Nanobody variants against a Bacillales blue copper domain protein

The starting design is a nanobody (VHH) that lays its CDR3 along a strand of the target, a blue (type 1) copper domain-containing protein from Bacillales. The binding effects described here come from structures and outcomes that are computed, not measured. Numbering is sequential along each chain and follows no antibody scheme.

Target: MSNFVFSPATLEISKGDTVTFINRDEIGHTATADDESFDTGILEQDDEQKITFAKTGNFSYYCAPHPGMKGTIVVKDP

Starting nanobody: QVQLAETGGGLVQPGGARTLSCAASESDFSKYIMGWYRQAPGKPRELVAEITTDGRINYGDSLKGRFTISRDNAANTVNLQMNNLAPEDTALYYCNALRKYEYFSVDYWGQGTQVTVSS

Modelled complex:
Amino acid sequence: MSNFVFSPATLEISKGDTVTFINRDEIGHTATADDESFDTGILEQDDEQKITFAKTGNFSYYCAPHPGMKGTIVVKDP
Amino acid sequence: QVQLAETGGGLVQPGGARTLSCAASESDFSKYIMGWYRQAPGKPRELVAEITTDGRINYGDSLKGRFTISRDNAANTVNLQMNNLAPEDTALYYCNALRKYEYFSVDYWGQGTQVTVSS
Repeated sequence: MSNFVFSPATLEISKGDTVTFINRDEIGHTATADDESFDTGILEQDDEQKITFAKTGNFSYYCAPHPGMKGTIVVKDP
Repeated sequence: QVQLAETGGGLVQPGGARTLSCAASESDFSKYIMGWYRQAPGKPRELVAEITTDGRINYGDSLKGRFTISRDNAANTVNLQMNNLAPEDTALYYCNALRKYEYFSVDYWGQGTQVTVSS
């Protein structure tokens, strides 16, 4: 059983910053927001997708194929 | 959350030189890939130079030899020495900090400092 973890589990950024989600594993992953504000869709091996956070808030997310694989992006004013 | 402050911009004569400096507000500065990018009006942002956590340097096309990047991890700064400046070097110059993790990376940007090379 693979144990996939977003690390750090909580990432603090400023409004307007960009996070690039990257999958280097052979199995597919997503970064899917609980509030539906973003979803990379399936990232296959070596795929990446950039997400720019334009609004402040706490944005929890998970990997859809691996629901125990979770994280939070905290977006603050600069 | 990283804050970056660029200094050293201004008006420069063709053939002149200038040093840009970027100060970072971060205790883990040595873990960031630091870089300089530039954007001229109507053009996409482009890499000028980056320096990795272990000191390896990558320059944008045709800039090697004129521009030199360096970092001082004790002072939390990264500098860009620009020599033999020409009007085509006129742009807003941005400091960038990149942190890589297993499943994502984060780019942090400064506000930019304008360099103008007058003809």

The backbones of binder Y103, S105 and D107 hydrogen-bond to those of target I22, T20 and T18, like an added sheet strand. Binder Y103 also lies against target V5, F6, D25, H29 and M69 and hydrogen-bonds to D25. Binder F104 meets target F6, S7, P8, L11, V19 and F21, while binder Y101 and V106 touch target P8 and L11, respectively. All swaps are made in the binder, on the best design so far, called the baseline.

E102->W/Y103->K/V106->Q is predicted to destabilize the complex severely. The model cannot place this variant reliably, so its contacts are unknown. Binder E102 had a backbone hydrogen bond to target R24, though its charge sat near the like charge of target D25. The other swaps put polar side chains against largely nonpolar surface, a plausible cost, but no single cause can be picked out.

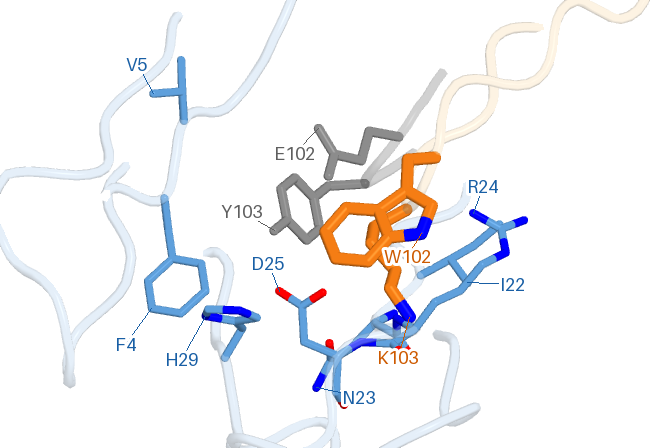
Y103->K and E102->W laid onto the baseline pose near target V5, R24, D25 and H29, with old side chains gray, new ones orange and target residues blue. In every panel, a dashed line is a polar contact in that particular model; the description keeps to bonds found in a majority of the models.

With Y101->F/S105->T, predicted affinity holds steady and the swaps are not kept. Binder F101 still touches target P8 and gains a backbone hydrogen bond to target R24, while binder T105 keeps the pairing with target T20. The tyrosine hydroxyl appears dispensable, and threonine suits a strand.

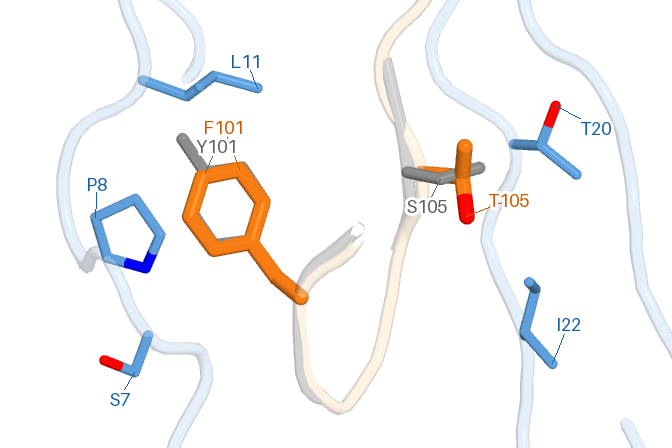
Y101->F and S105->T with target P8, L11, T20 and I22.

Y103->V makes the nanobody far less likely to bind, by the model, and no dependable pose emerges. Valine is nonpolar but probably too short to span the site from target V5 and F6 to H29 and M69, and it has no hydroxyl to offer target D25.

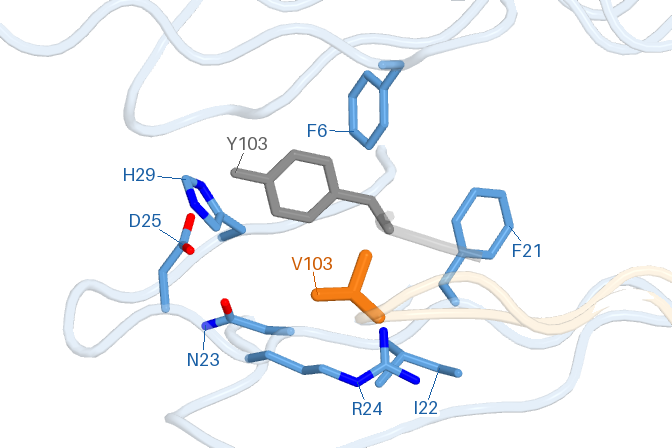
Y103->V laid onto the baseline pose near target F6, I22, D25 and H29.

S30->I, in CDR1, is predicted to stabilize the complex and becomes the baseline. Neither side chain makes a lasting contact with the target, and binder F104 loses its touch with target S7, so the contacts do not explain the gain.

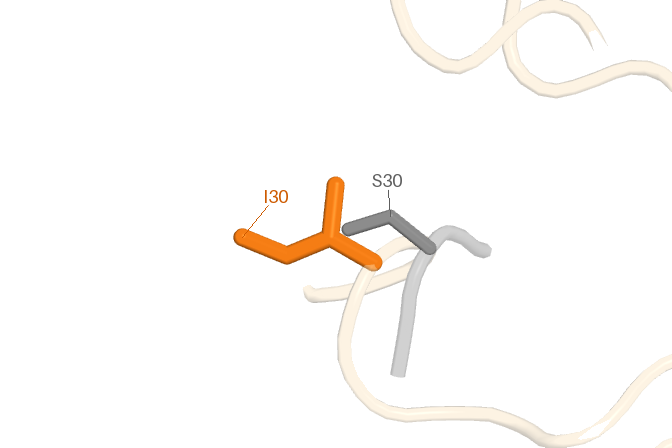
S30->I, with no target residue near enough to draw.

After Y103->T, predicted affinity falls sharply and the placement becomes uncertain. Threonine has a hydroxyl but holds it close to the backbone. Taken with the valine result, this suggests that the site needs the reach and broad face of the ring.

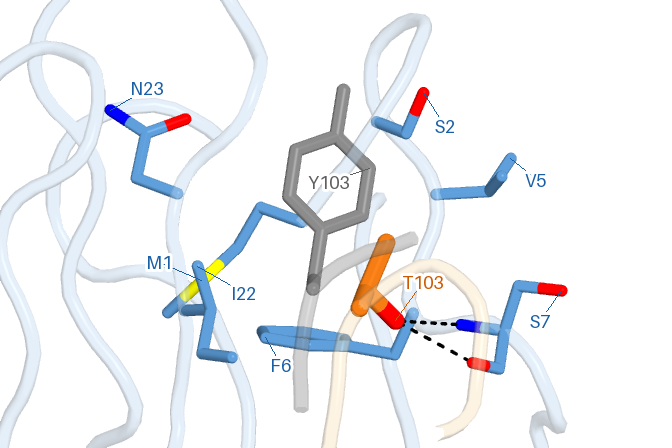
Y103->T with target V5, F6, S7 and I22.

K100->S/S105->K/D107->T raises predicted affinity, and all three swaps are carried forward. Binder K105 keeps the backbone bond to target T20, rests its long side chain on that residue and forms a salt bridge with target E48. Binder D107 only grazes target D17 and T18 in the preceding baseline, whereas T107 pairs with the T18 backbone. Binder Y108 and W109 also gain contact with target D17, and position 100 stays clear of the target. More complete strand pairing and the new lysine contacts could both help, but this variant cannot divide the credit.

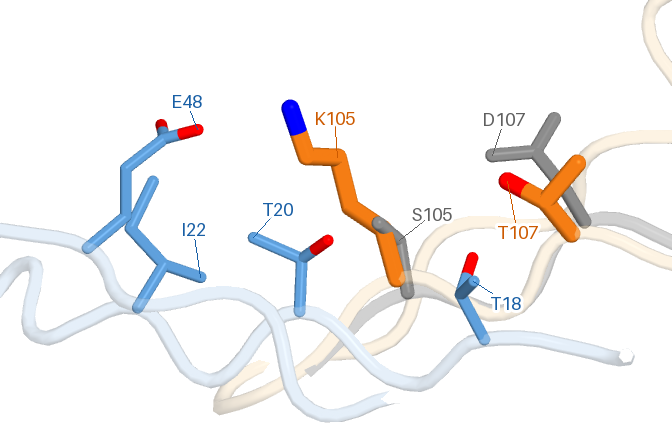
S105->K and D107->T with target T18, T20, I22 and E48.

K31->L/I33->T/I57->T leaves the predicted stability of the complex about where it was, so the baseline stands. These CDR1 and CDR2 positions make no consistent target contact before or after, which fits their tolerance of changes in charge and polarity.

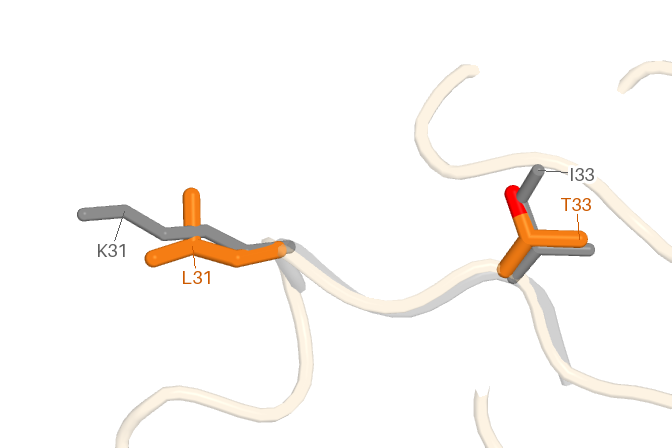
K31->L and I33->T, with no target residue near enough to draw.

With Y108->V, the design is less likely to bind, by the model. The tyrosine touches target I13 and D17, but valine reaches only D17. The backbone hydrogen bond between binder W109 and target D17 also goes, as does the contact of binder F104 with target S7. A large side chain here probably helps hold down the end of the paired strand.

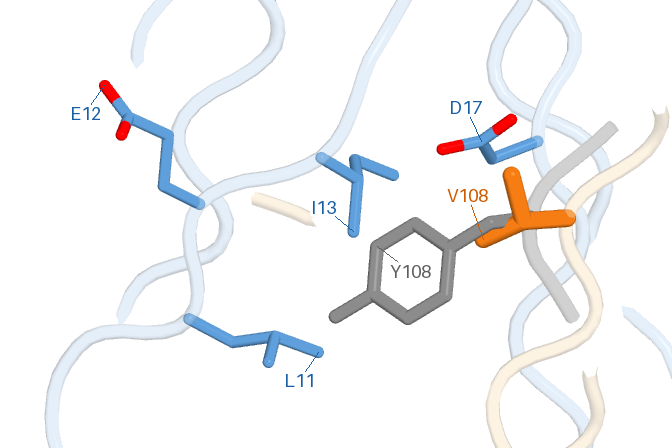
Y108->V with target L11, E12, I13 and D17.

Predicted affinity drops steeply with Y101->F/F104->I/K105->S, and the model settles on no trustworthy arrangement. Phenylalanine at 101 was tolerated earlier, which casts suspicion on the other swaps. Isoleucine may underfill the hydrophobic patch around target F6, L11, V19 and F21, and serine cannot reach target E48 or cover T20 as lysine does.

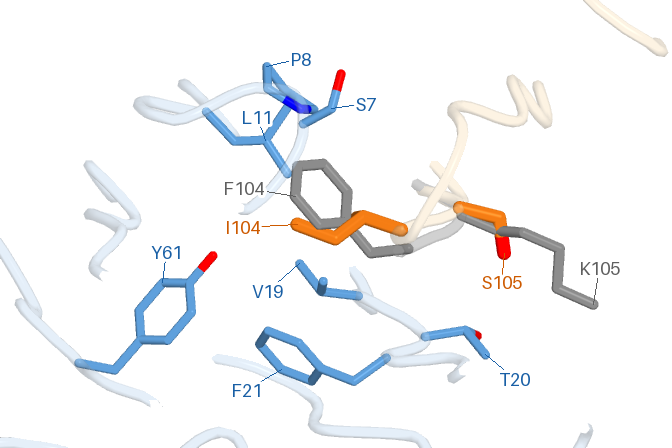
F104->I and K105->S with target P8, L11, V19, T20 and F21.

Y103->F/F104->M/Y108->F is predicted to destabilize the complex greatly, although it still has a defined pose. Binder F103 keeps its backbone pairing but loses target V5 and the hydrogen bond to D25, touching target F21, I22 and N23 instead. Binder M104 retains target P8, V19 and F21 but gives up F6, S7 and L11. Binder F108 keeps the tyrosine's contacts, so the cost more likely arises at 103, 104 or both.

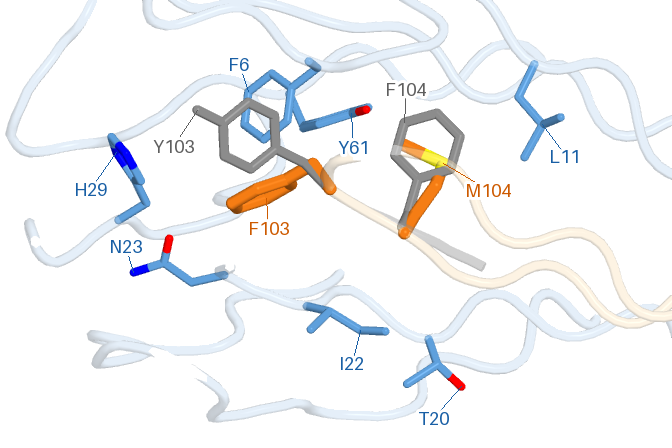
Y103->F and F104->M with target F6, L11, I22, N23 and H29.

The variant Y103->N/Y108->L is much less likely to bind, by the model, which cannot position it with confidence. Asparagine can hydrogen-bond but lacks the ring that lay against target F6, H29 and M69, and leucine may cover target I13 and D17 less well. Earlier ring removals at either position lowered predicted affinity, so both may contribute.

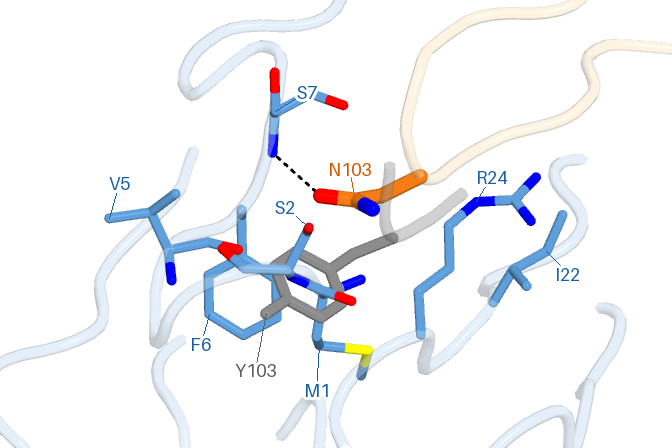
Y103->N with target V5, F6, I22 and R24.

K31->L alone has no clear effect on predicted affinity and is not adopted. As before, neither lysine nor leucine at this CDR1 position engages the target.

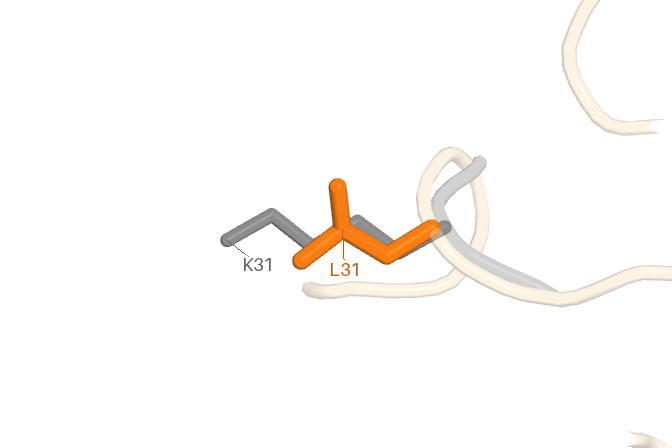
K31->L, with no target residue near enough to draw.

K31->L/L98->I is predicted to stabilize the complex, and the pair enters the baseline. Neither position holds a contact with the target. Binder K105 now lies against target I22 as well as T20 but loses its salt bridge to target E48, so that bridge seems unnecessary. Since K31->L alone was neutral, the gain probably depends on I98, by itself or with L31. Its branched side chain might steady the base of CDR3, though the contacts do not show this.

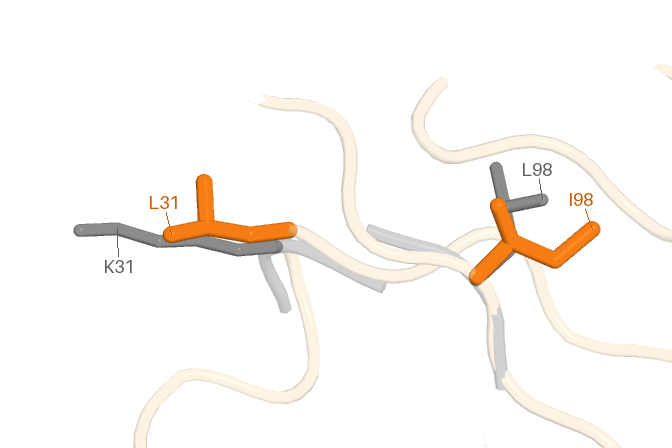
K31->L and L98->I, with no target residue near enough to draw.

Reversing an earlier swap with T107->D leaves predicted affinity essentially unchanged, and threonine stays. Both residues bond to target T18 through the backbone, so the choice between these side chains seems to matter little.

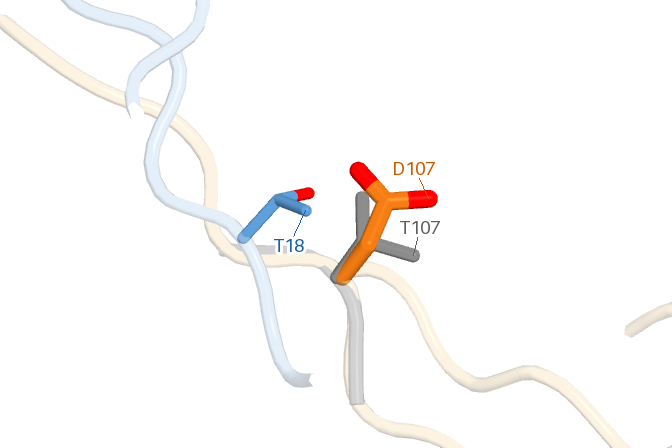
T107->D with target T18.

Y101->R/E102->N/Y108->R brings a large fall in predicted affinity, with no reliable pose. It removes the binder's negative charge near target D25, but also trades the rings against target P8 and D17 for flexible, charged side chains. The lost ring contacts may be responsible, though the swaps cannot be separated.

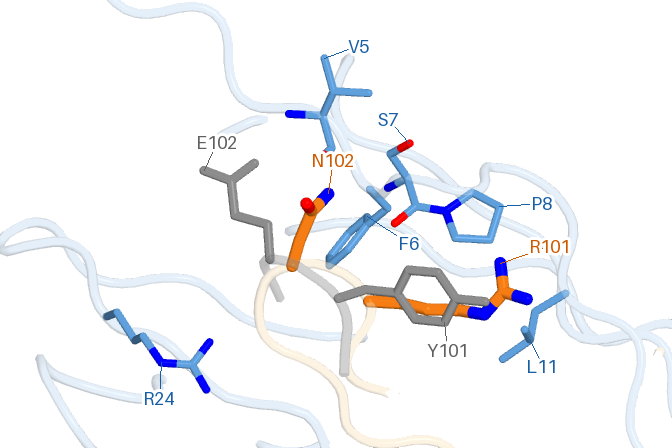
Y101->R and E102->N laid onto the baseline pose near target S7, P8 and R24.

With L31->K/K105->S/T107->D, the nanobody is far less likely to bind, by the model. The backbone bonds to target T20 and T18 survive, but binder S105 loses the lysine's side-chain contacts with target T20 and I22. Single swaps at 31 and 107 were neutral, so position 105 is the likeliest cause, although combined effects remain possible. The lysine's long hydrocarbon stem may be what this face of the strand favors.

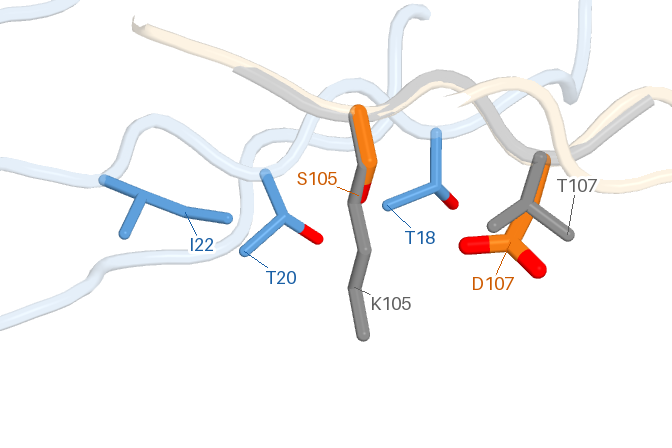
K105->S and T107->D with target T18, T20 and I22.

V106->D is predicted to destabilize the complex heavily and leaves the binding geometry unresolved. The valine rests against target L11. Aspartate would press a charge onto that nonpolar side chain and is also a poor strand former, either of which could explain the loss.

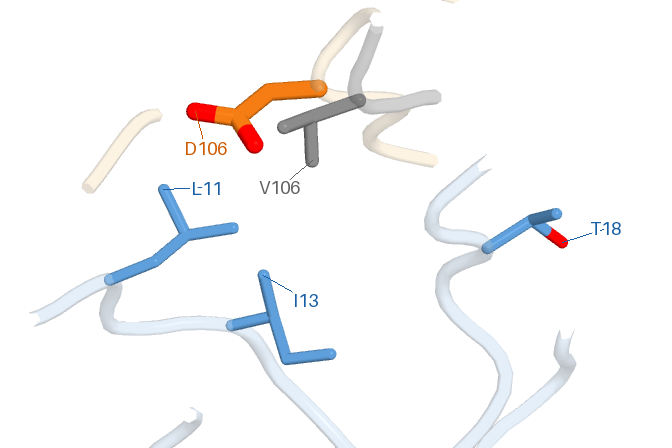
V106->D laid onto the baseline pose near target L11, I13 and T18.

The best design overall carries S30->I/K31->L/L98->I/K100->S/S105->K/D107->T. Its interface is modelled with confidence, and its predicted affinity is far above that of the start.

Final nanobody: QVQLAETGGGLVQPGGARTLSCAASESDFILYIMGWYRQAPGKPRELVAEITTDGRINYGDSLKGRFTISRDNAANTVNLQMNNLAPEDTALYYCNAIRSYEYFKVTYWGQGTQVTVSS

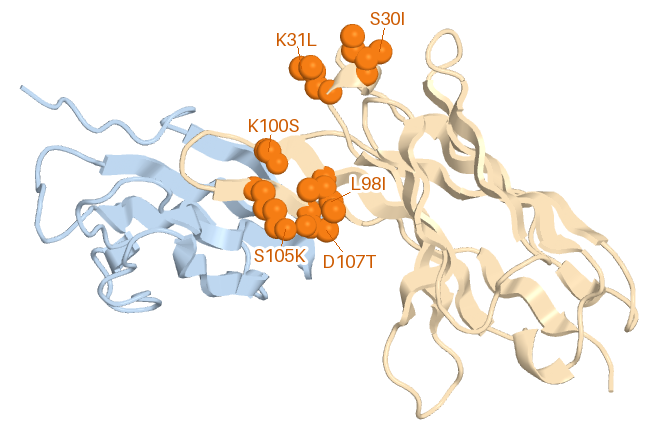
The whole final complex, with the target pale blue, the binder pale orange and the side chains that differ from the start as orange spheres.

The predictions favor a CDR3 that pairs its backbone with target T18, T20 and I22 and anchors that strand with aromatic side chains. Tyrosine is preferred at binder 103, where it covers target F6, H29 and M69 and hydrogen-bonds to D25. Phenylalanine is favored at 104, on the patch around target L11, V19 and F21, although it was only replaced alongside other swaps. Binder 105 appears to want a long side chain such as lysine across target T20 and I22, 106 a nonpolar one such as valine against target L11, and 108 a large ring near target I13 and D17.

Binder 101 tolerates tyrosine or phenylalanine, and 107 threonine or aspartate. Away from the interface, the model favors isoleucine at 30 and probably at 98, for reasons the contacts leave open. The changes to avoid, by these predictions, are small side chains at 103 or 108, a negative charge at 106 and, less certainly, losing the ring at 104 or shortening 105.